How does a small protein grip a surface that is both greasy and strongly charged? The target, a LytTr DNA-binding domain-containing protein from Lachnobacterium bovis, offers a helix rich in phenylalanine and methionine, followed by a loop and strand dotted with lysine and arginine. All structures and binding effects here are computed, not measured, and may be mistaken.

Target sequence: MNECLDTIIRKMNYTVPMKHFVFNECEKDINIEHITYVESSLHKLKIHVMEEPVGLYTMYETLNNMEQELSEYKFVRVHQSYLVNLKHIMELKEHSEKMQGARTVLISTGEELIVPKARFKAVKKAFVARCFLMFLLMKTRSRKGRFLKLLP

Starting minibinder, 94 residues: QDEDELKEFIRFLRRLVDNLPKKKKKKPQSALYEYEDEDGNEYLLRLKQYVEDGKIIYRLRFETFFPNGSKISFTPRLSEELFEEFVEEAEEEV

This is the structural model for those sequences.
């Protein structure tokens, strides 16, 4: 019994990364994985949350302080006004057609955010490093896998 | 033996990189590497290769399924340059 129960408990032990926020609109716990990006405007932050319906919350805070509060999570500062969750970066575009050739990140909810030239190399490095980190996590858990070449 | 499956997956990715100069006439390629660890977590790495507006795009899909039904996913789309960088790093680990 104890081994079977312990196995079930271990299999169920993923902990959702929740953070408590006091927004201007409400006070609630947010799953940090659902935050797509944080935007600074006029001394307030706009926090974009992928939920149904899509959440947009505001609070009086600086982006620098929010970056520190989220420092243990994989967020990247892509612009002086944008802090983006790497989980929600779908693509880096060096010459975005939608944004008149600007460097951008494409967010999972469809937005394209401008990345200044001076920041693009660091954002690119963070993006590739995220892909590699996910590979490393996969590799270090088990080597008993199966490779399948799939038809389109 | 099981390490051979991961090495074969990475070699397949390397062949995609090495074949980039060979004309865009090839069929779209896709591949999957999957495994389950001791705790019953399922891990998937899926690759799909696309041609969009004359450019080759590589979509990776990293997924972990936990026994309680929850999952974590990350689905980046990589340019040829970034895909090659990823493959180089992955090769160093296997």
């Amino acid at each position: 019994m104890n081994e079977c129960l312990d196995t079930i408990i271990r299999k169920m032990n993923y902990t959702v990364p929740m953070k408590h926020f006091v927004f201007n609109e409400c006070e609630k716990d947010i799953n940090i994985e659902h935050i797509t990006y944080v935007e600074s405007s006029l001394h307030k932050l706009k926090i974009h949350v992928m939920e149904e319906p899509v959440g947009l919350y505001t609070m009086y805070e600086t982006l620098n302080n929010m970056e520190q509060e989220l420092s243990e999570y994989k967020f990247v500062r892509v612009h002086q006004s944008y802090l983006v969750n790497l989980k929600h970066i779908m693509e880096l575009k060096e010459h975005s057609e939608k944004m008149q050739g600007a460097r951008t990140v494409l967010i999972s909810t469809g937005e394209e955010l401008i990345v200044p030239k001076a920041r693009f190399k660091a954002v690119k490095k963070a993006f590739v490093a995220r892909c590699f980190l996910m590979f490393l996590l996969m590799k270090t858990r088990s080597r008993k896998g199966r490779f399948l070449k799939l038809l389109p | 033996q099981d390490e051979d499956e991961l090495k074969e997956f990475i070699r397949f990715l390397r062949r995609l990189v090495d074949n980039l100069p060979k004309k865009k006439k090839k069929k779209p390629q896709s591949a999957l590497y999957e495994y389950e660890d001791e705790d019953g977590n399922e891990y998937l790495l899926r690759l799909k290769q696309y041609v969009e507006d004359g450019k080759i795009i590589y979509r990776l899909r990293f997924e972990t399924f936990f026994p309680n039904g929850s999952k974590i996913s990350f689905t980046p789309r990589l340019s040829e340059e970034l895909f090659e960088e990823f493959v180089e790093e992955a090769e160093e680990e296997v």

Each round makes swaps in the template, the best design so far. Swapped residues belong to the binder, and the partners they touch belong to the target.

Problem: Loop residue D39 forms a salt bridge with R141, and F86 in helix 2 rests on C131, F132 and F135. Is D39→E/F86→I predicted to be the better binder?

Solution: No, it is predicted worse. The binder shifts, with E39 pairing with R10 and K11, and I86 meeting V128, A129 and F132. Losing the ring or the original charge pair may unseat it.

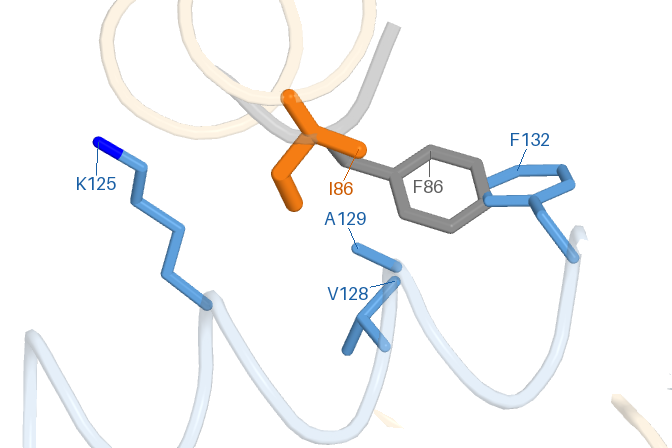
F86→I near target V128, A129 and F132, with the old binder overlaid on the new pose (old side chain gray, new orange, target blue). Only one of the repeated predictions is pictured each time, with dashes for its possible hydrogen bonds; the description keeps to bonds found in a majority of the models.

Problem: I72 in strand 4 lies against Y14, and E85 in helix 2 grazes V128. Would I72→D/E85→Q bind better or worse than the template?

Solution: Better, by prediction, and this becomes the template. D72 forms a salt bridge with K87, which plausibly outweighs having the acidic E33 nearby. Q85 still only grazes V128.

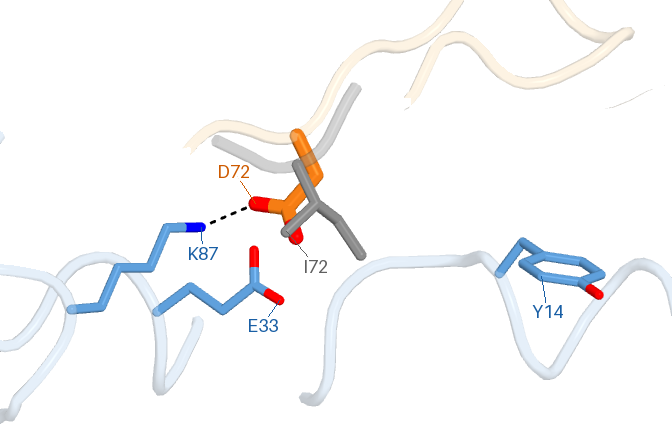
I72→D beside target Y14, E33 and K87.

Problem: L6 in helix 1 touches F135 and K139, while L82 in helix 2 sits among K124, F127 and V128. Does L6→E/L82→F outperform the template?

Solution: No, it is predicted to underperform badly. E6 pairs with K139 but leaves F135, and F82 adds L92 to its neighbours. A charge beside the greasy helix, or extra bulk at 82, may cost more than these contacts repay.

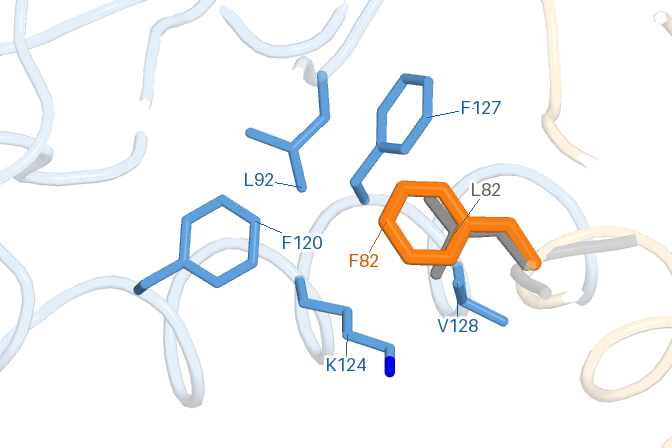
L82→F among target L92, K124, F127 and V128.

Problem: E5 in helix 1 lies on G145 and R146 and hydrogen-bonds to the F147 backbone. S73 in strand 4 brushes K87. Is E5→P/S73→D predicted to bind better?

Solution: No, worse. Proline cannot make that hydrogen bond and may disturb the start of the helix, where binder D2 loses its hold on R143 and K144. D73 remains peripheral.

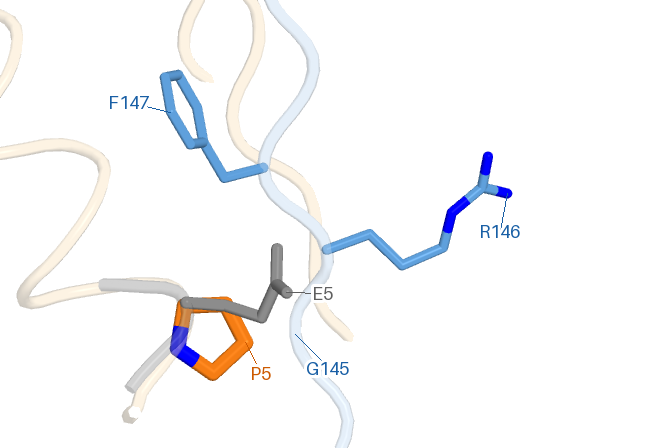
E5→P beside target G145, R146 and F147.

Problem: Along helix 2, F86 covers C131, F132 and F135, A90 meets F135, and E93 spans F132, F135, L136 and K139. Would F86→M/A90→Y/E93→I bind better or worse?

Solution: Far worse, in the prediction. Y90 adds F132 and a hydrogen bond to the F135 backbone, but M86 loses F132 and I93 keeps nothing else. The helices probably mesh less well.

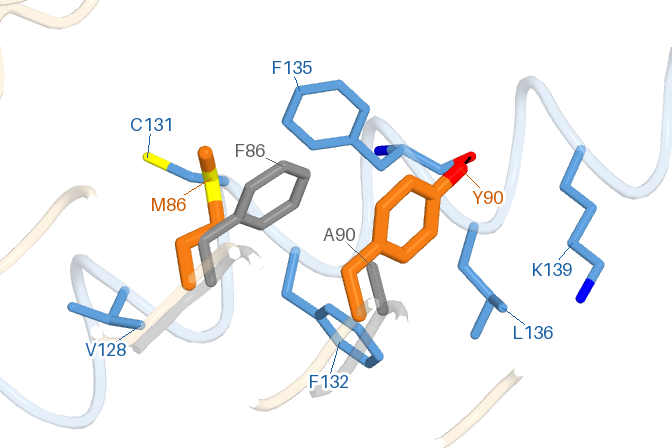
F86→M/A90→Y facing target C131, F132 and F135.

Problem: L32 in strand 1 meets L148 through both backbone and side chain. E81 in helix 2 pairs with K124, close to the acidic E94. Does L32→I/E81→N outperform the template?

Solution: No, its modelled binding is weaker. I32 keeps the backbone bond but leans on L150, and N81 has no lasting contact. The lost salt bridge is one likely cost.

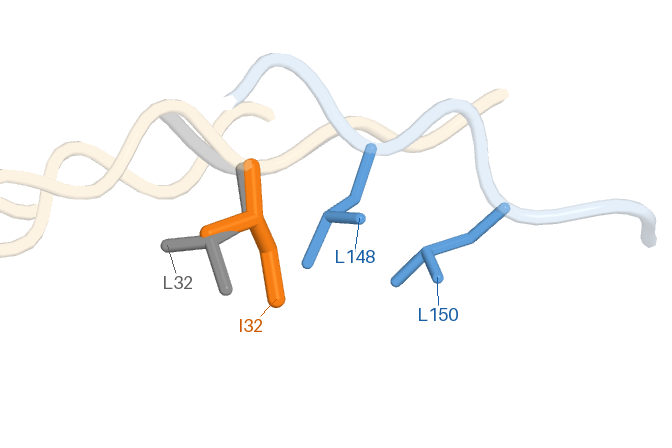
L32→I beside target L148 and L150.

Problem: L45 in strand 2 touches M138, and loop residue L78 touches F127 and C131. Is L45→I/L78→I predicted to be the better binder?

Solution: No, it is predicted far worse. I45 adds F135, I78 loses C131, and the pose moves, separating binder D2 from R143 and K144. Isoleucine branches closer to the backbone than leucine, so shape probably matters as well as greasiness.

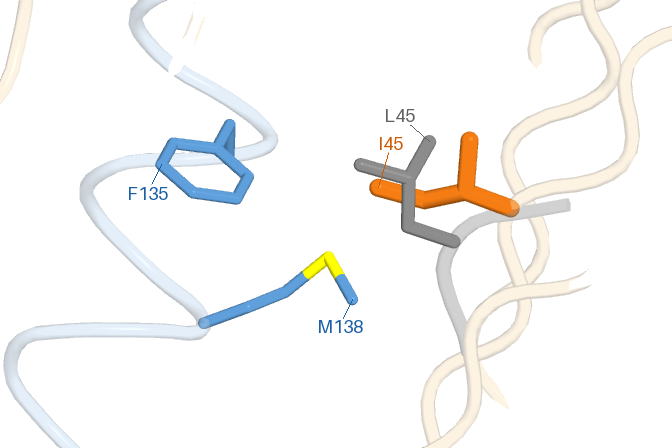
L45→I near target F135 and M138.

Problem: L32 lies against L148, and E93 stretches across F132, F135, L136 and K139. Would L32→E/E93→N bind better or worse?

Solution: Worse, as computed. E32 retains only its backbone bond, while N93 touches F132 and bonds to K139 through its backbone. Both give up nonpolar contact, which may explain the decline.

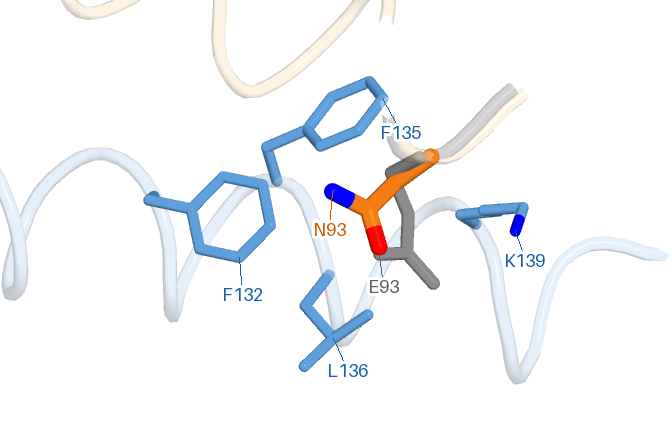
E93→N near target F132, F135, L136 and K139.

Problem: In strand 1, E34 holds R146 by a backbone bond and a salt bridge. Y35 bonds to the M138 backbone and touches M138, R141 and S142. Does E34→V/Y35→N outperform the template?

Solution: Yes, it is predicted to, and both swaps carry forward. V34 keeps the backbone bond, and N35 hydrogen-bonds to S142 and the backbones of M138 and G145. Valine favors strands, and a compact amide may suit this target loop.

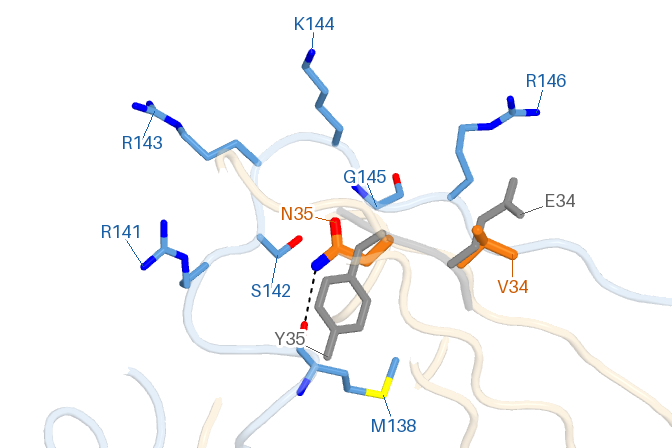
E34→V/Y35→N along target M138, S142, G145 and R146.

Problem: N35 now bonds to M138, S142 and G145. E93 lies along F132, F135 and L136 and forms a salt bridge with K139. Is N35→F/E93→G predicted to bind better?

Solution: No, far worse. F35 touches M138, R141 and S142 without hydrogen bonds, and G93 offers only a backbone bond to K139. Stripping polar bonds from one site and a whole side chain from the other is the likely cause.

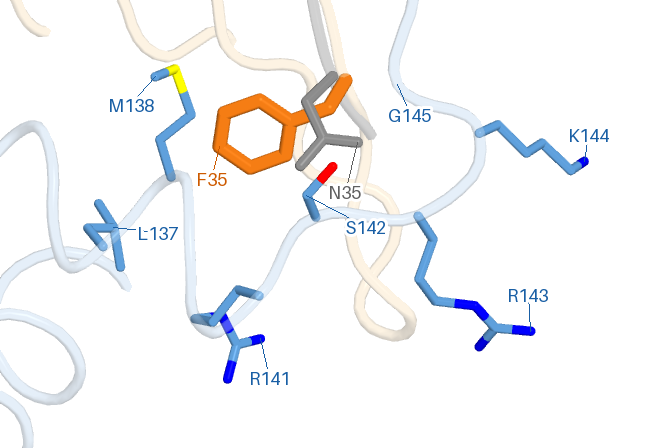
N35→F beside target M138, R141 and S142.

Problem: L6 contacts F135 and K139, and R46 in strand 2 just reaches L150. Would L6→V/R46→S bind better or worse?

Solution: Neither; predicted binding is about the same, so the template stays. V6 keeps F135 and S46 has no steady partner. A smaller hydrophobic residue seems adequate at 6.

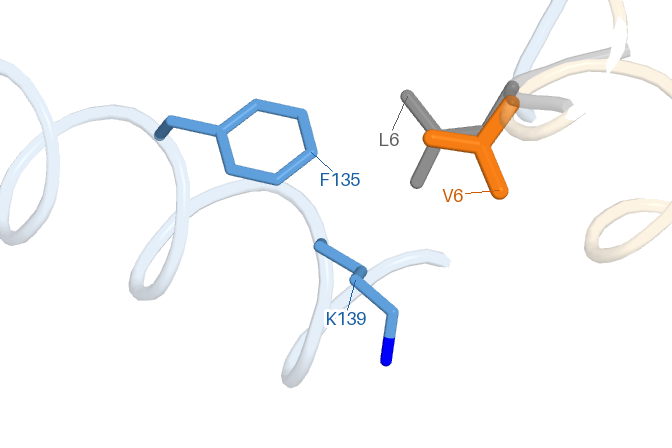
L6→V near target F135 and K139.

Problem: In helix 1, E8 touches F147, and F12 touches F147 and K149. S30 in strand 1 bonds to the L150 backbone through both its backbone and its hydroxyl. Does E8→L/F12→D/S30→V outperform the template?

Solution: No, it is expected to bind far more weakly. D12 gains a salt bridge with K149, but L8 hardly reaches F147, and V30 touches L150 without hydrogen bonding. Frayed strand pairing and the missing aromatic ring could both contribute.

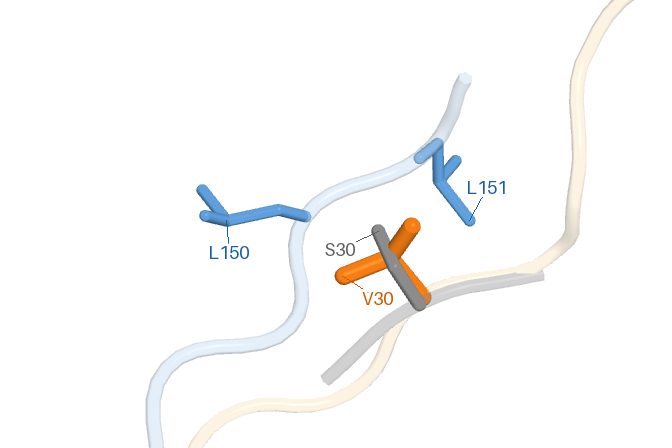
S30→V beside target L150 and L151.

Problem: In strand 1, A31 skims F147, L148 and L150, while L32 pairs with and rests on L148. Is A31→G/L32→M predicted to be the better binder?

Solution: No, it is predicted comparable and is not kept. M32 preserves both contacts with L148, and G31 stays marginal. Flexible, nonpolar methionine appears to stand in for leucine.

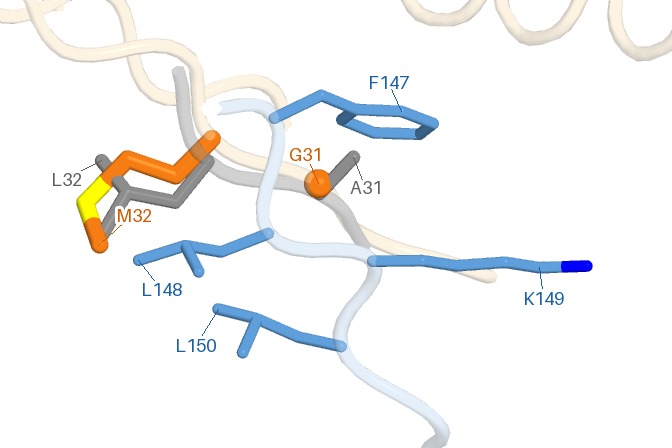
A31→G/L32→M along target F147, L148, K149 and L150.

Problem: V34 pairs with the R146 backbone, A90 touches F135, and E93 covers F132, F135 and L136 while pairing with K139. Would V34→S/A90→Y/E93→I bind better or worse?

Solution: Far worse, by prediction. S34 and Y90 keep the same partners, but I93 loses F135, L136 and the salt bridge. A90→Y/E93→I also featured in an earlier steep drop, which casts suspicion on that pair without separating its members.

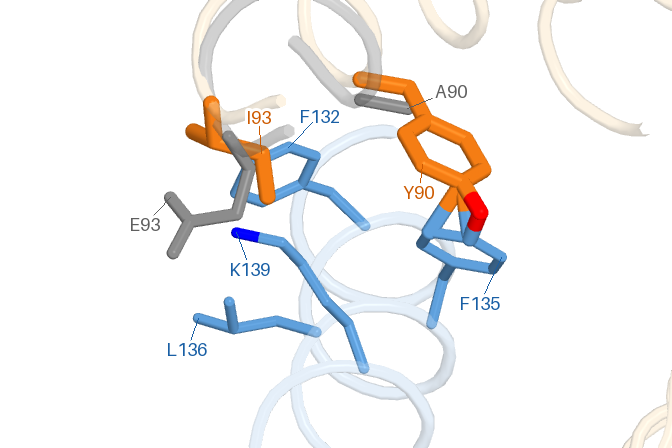
A90→Y/E93→I facing target F132, F135, L136 and K139.

Problem: E5 engages G145, R146 and F147. Loop residue R77 bonds to the M90 backbone and pairs with E91, and L82 touches K124, F127 and V128. Does E5→Y/R77→G/L82→W outperform the template?

Solution: No, it is predicted to underperform. Y5 keeps only G145, G77 keeps only its backbone bond, and W82 trades V128 for L92. Binder R59 takes over the pairing with E91, but binder L78, E81 and F86 lose contacts, perhaps because tryptophan crowds them.

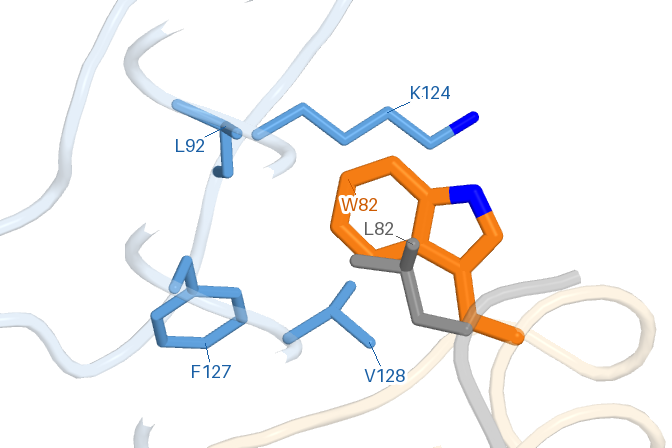
L82→W among target L92, K124, F127 and V128.

Problem: L6 touches F135 and K139, V34 bonds to the R146 backbone, and loop residue E38 brushes R141 and R143. Is L6→M/V34→I/E38→D predicted to bind better?

Solution: No, about equally, and the template stands. M6 and I34 reproduce the old contacts, and D38 loses only faint ones. These conservative swaps seem to preserve the chemistry that counts.

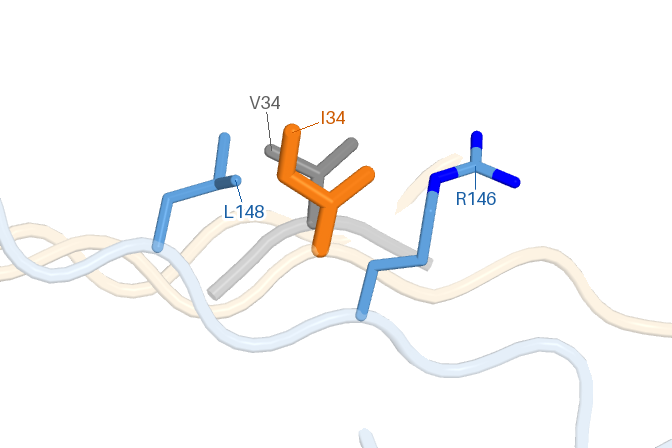
V34→I beside target R146 and L148.

Problem: S30 hydrogen-bonds to L150, Y43 in strand 2 rests on M138, and A90 meets F135. Would S30→A/Y43→R/A90→V bind better or worse?

Solution: Better, as modelled, and all are kept. A30 retains the backbone bond and nestles against L150, and V90 reaches both F132 and F135. R43 still touches M138 and bonds to the backbones of L137, M138 and T140, plausibly capping the exposed carbonyls where the target helix ends. Binder E36 and E38 also gain backbone bonds to R143 and R141, though no single swap can claim the improvement.

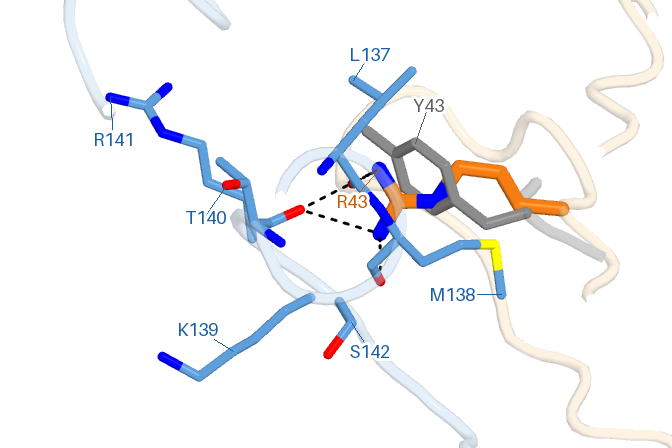
Y43→R beside target L137, M138 and T140.

The best design combines S30→A/E34→V/Y35→N/Y43→R/I72→D/E85→Q/A90→V. It is predicted to bind far better than the start, with a confidently modelled interface.

Final sequence: QDEDELKEFIRFLRRLVDNLPKKKKKKPQAALYVNEDEDGNERLLRLKQYVEDGKIIYRLRFETFFPNGSKDSFTPRLSEELFEQFVEEVEEEV

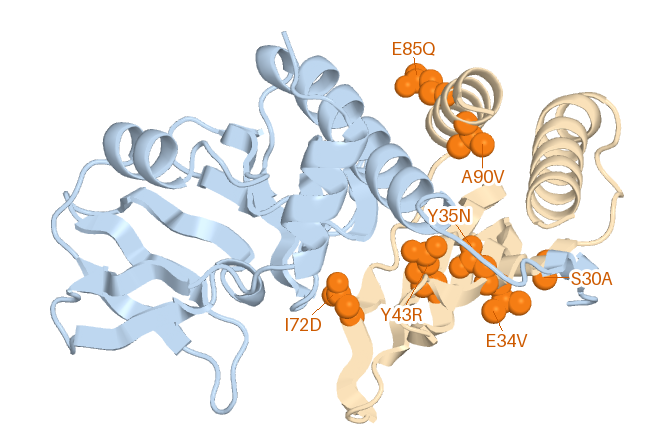
The final complex, with the target pale blue, the binder pale orange and side chains that differ from the start as orange spheres.

What does this target want? Every round changes several residues, so advice on any one position is an inference. The predictions favor a closely fitted nonpolar face against target F127, V128, C131, F132 and F135, supplied by binder L78, L82, F86 and a small residue such as valine at 90. Leucine, valine or methionine serves at binder position 6. Binder E93 appears valuable because its long side chain lies along the helix and ends in a charge beside target K139.

They also favor backbone pairing from binder positions 30, 32 and 34 to target L150, L148 and R146, with alanine or serine at 30, leucine or methionine at 32, and valine or isoleucine at 34. Binder N35 and R43 donate hydrogen bonds at the end of the target helix, while binder E5 and F12 hold target F147. Around the rim, binder D72, R77 and E81 complement target K87, E91 and K124.

The predictions disfavor designs that put acids in place of the binder's hydrophobic residues at 6, 12 or 32, large rings at 82 or 90, phenylalanine at 35 or proline at 5. The same goes for designs that replace E93 or reshape the side chains at 45, 78 or 86. A new salt bridge is not expected to rescue a design that gives up nonpolar fit or backbone pairing.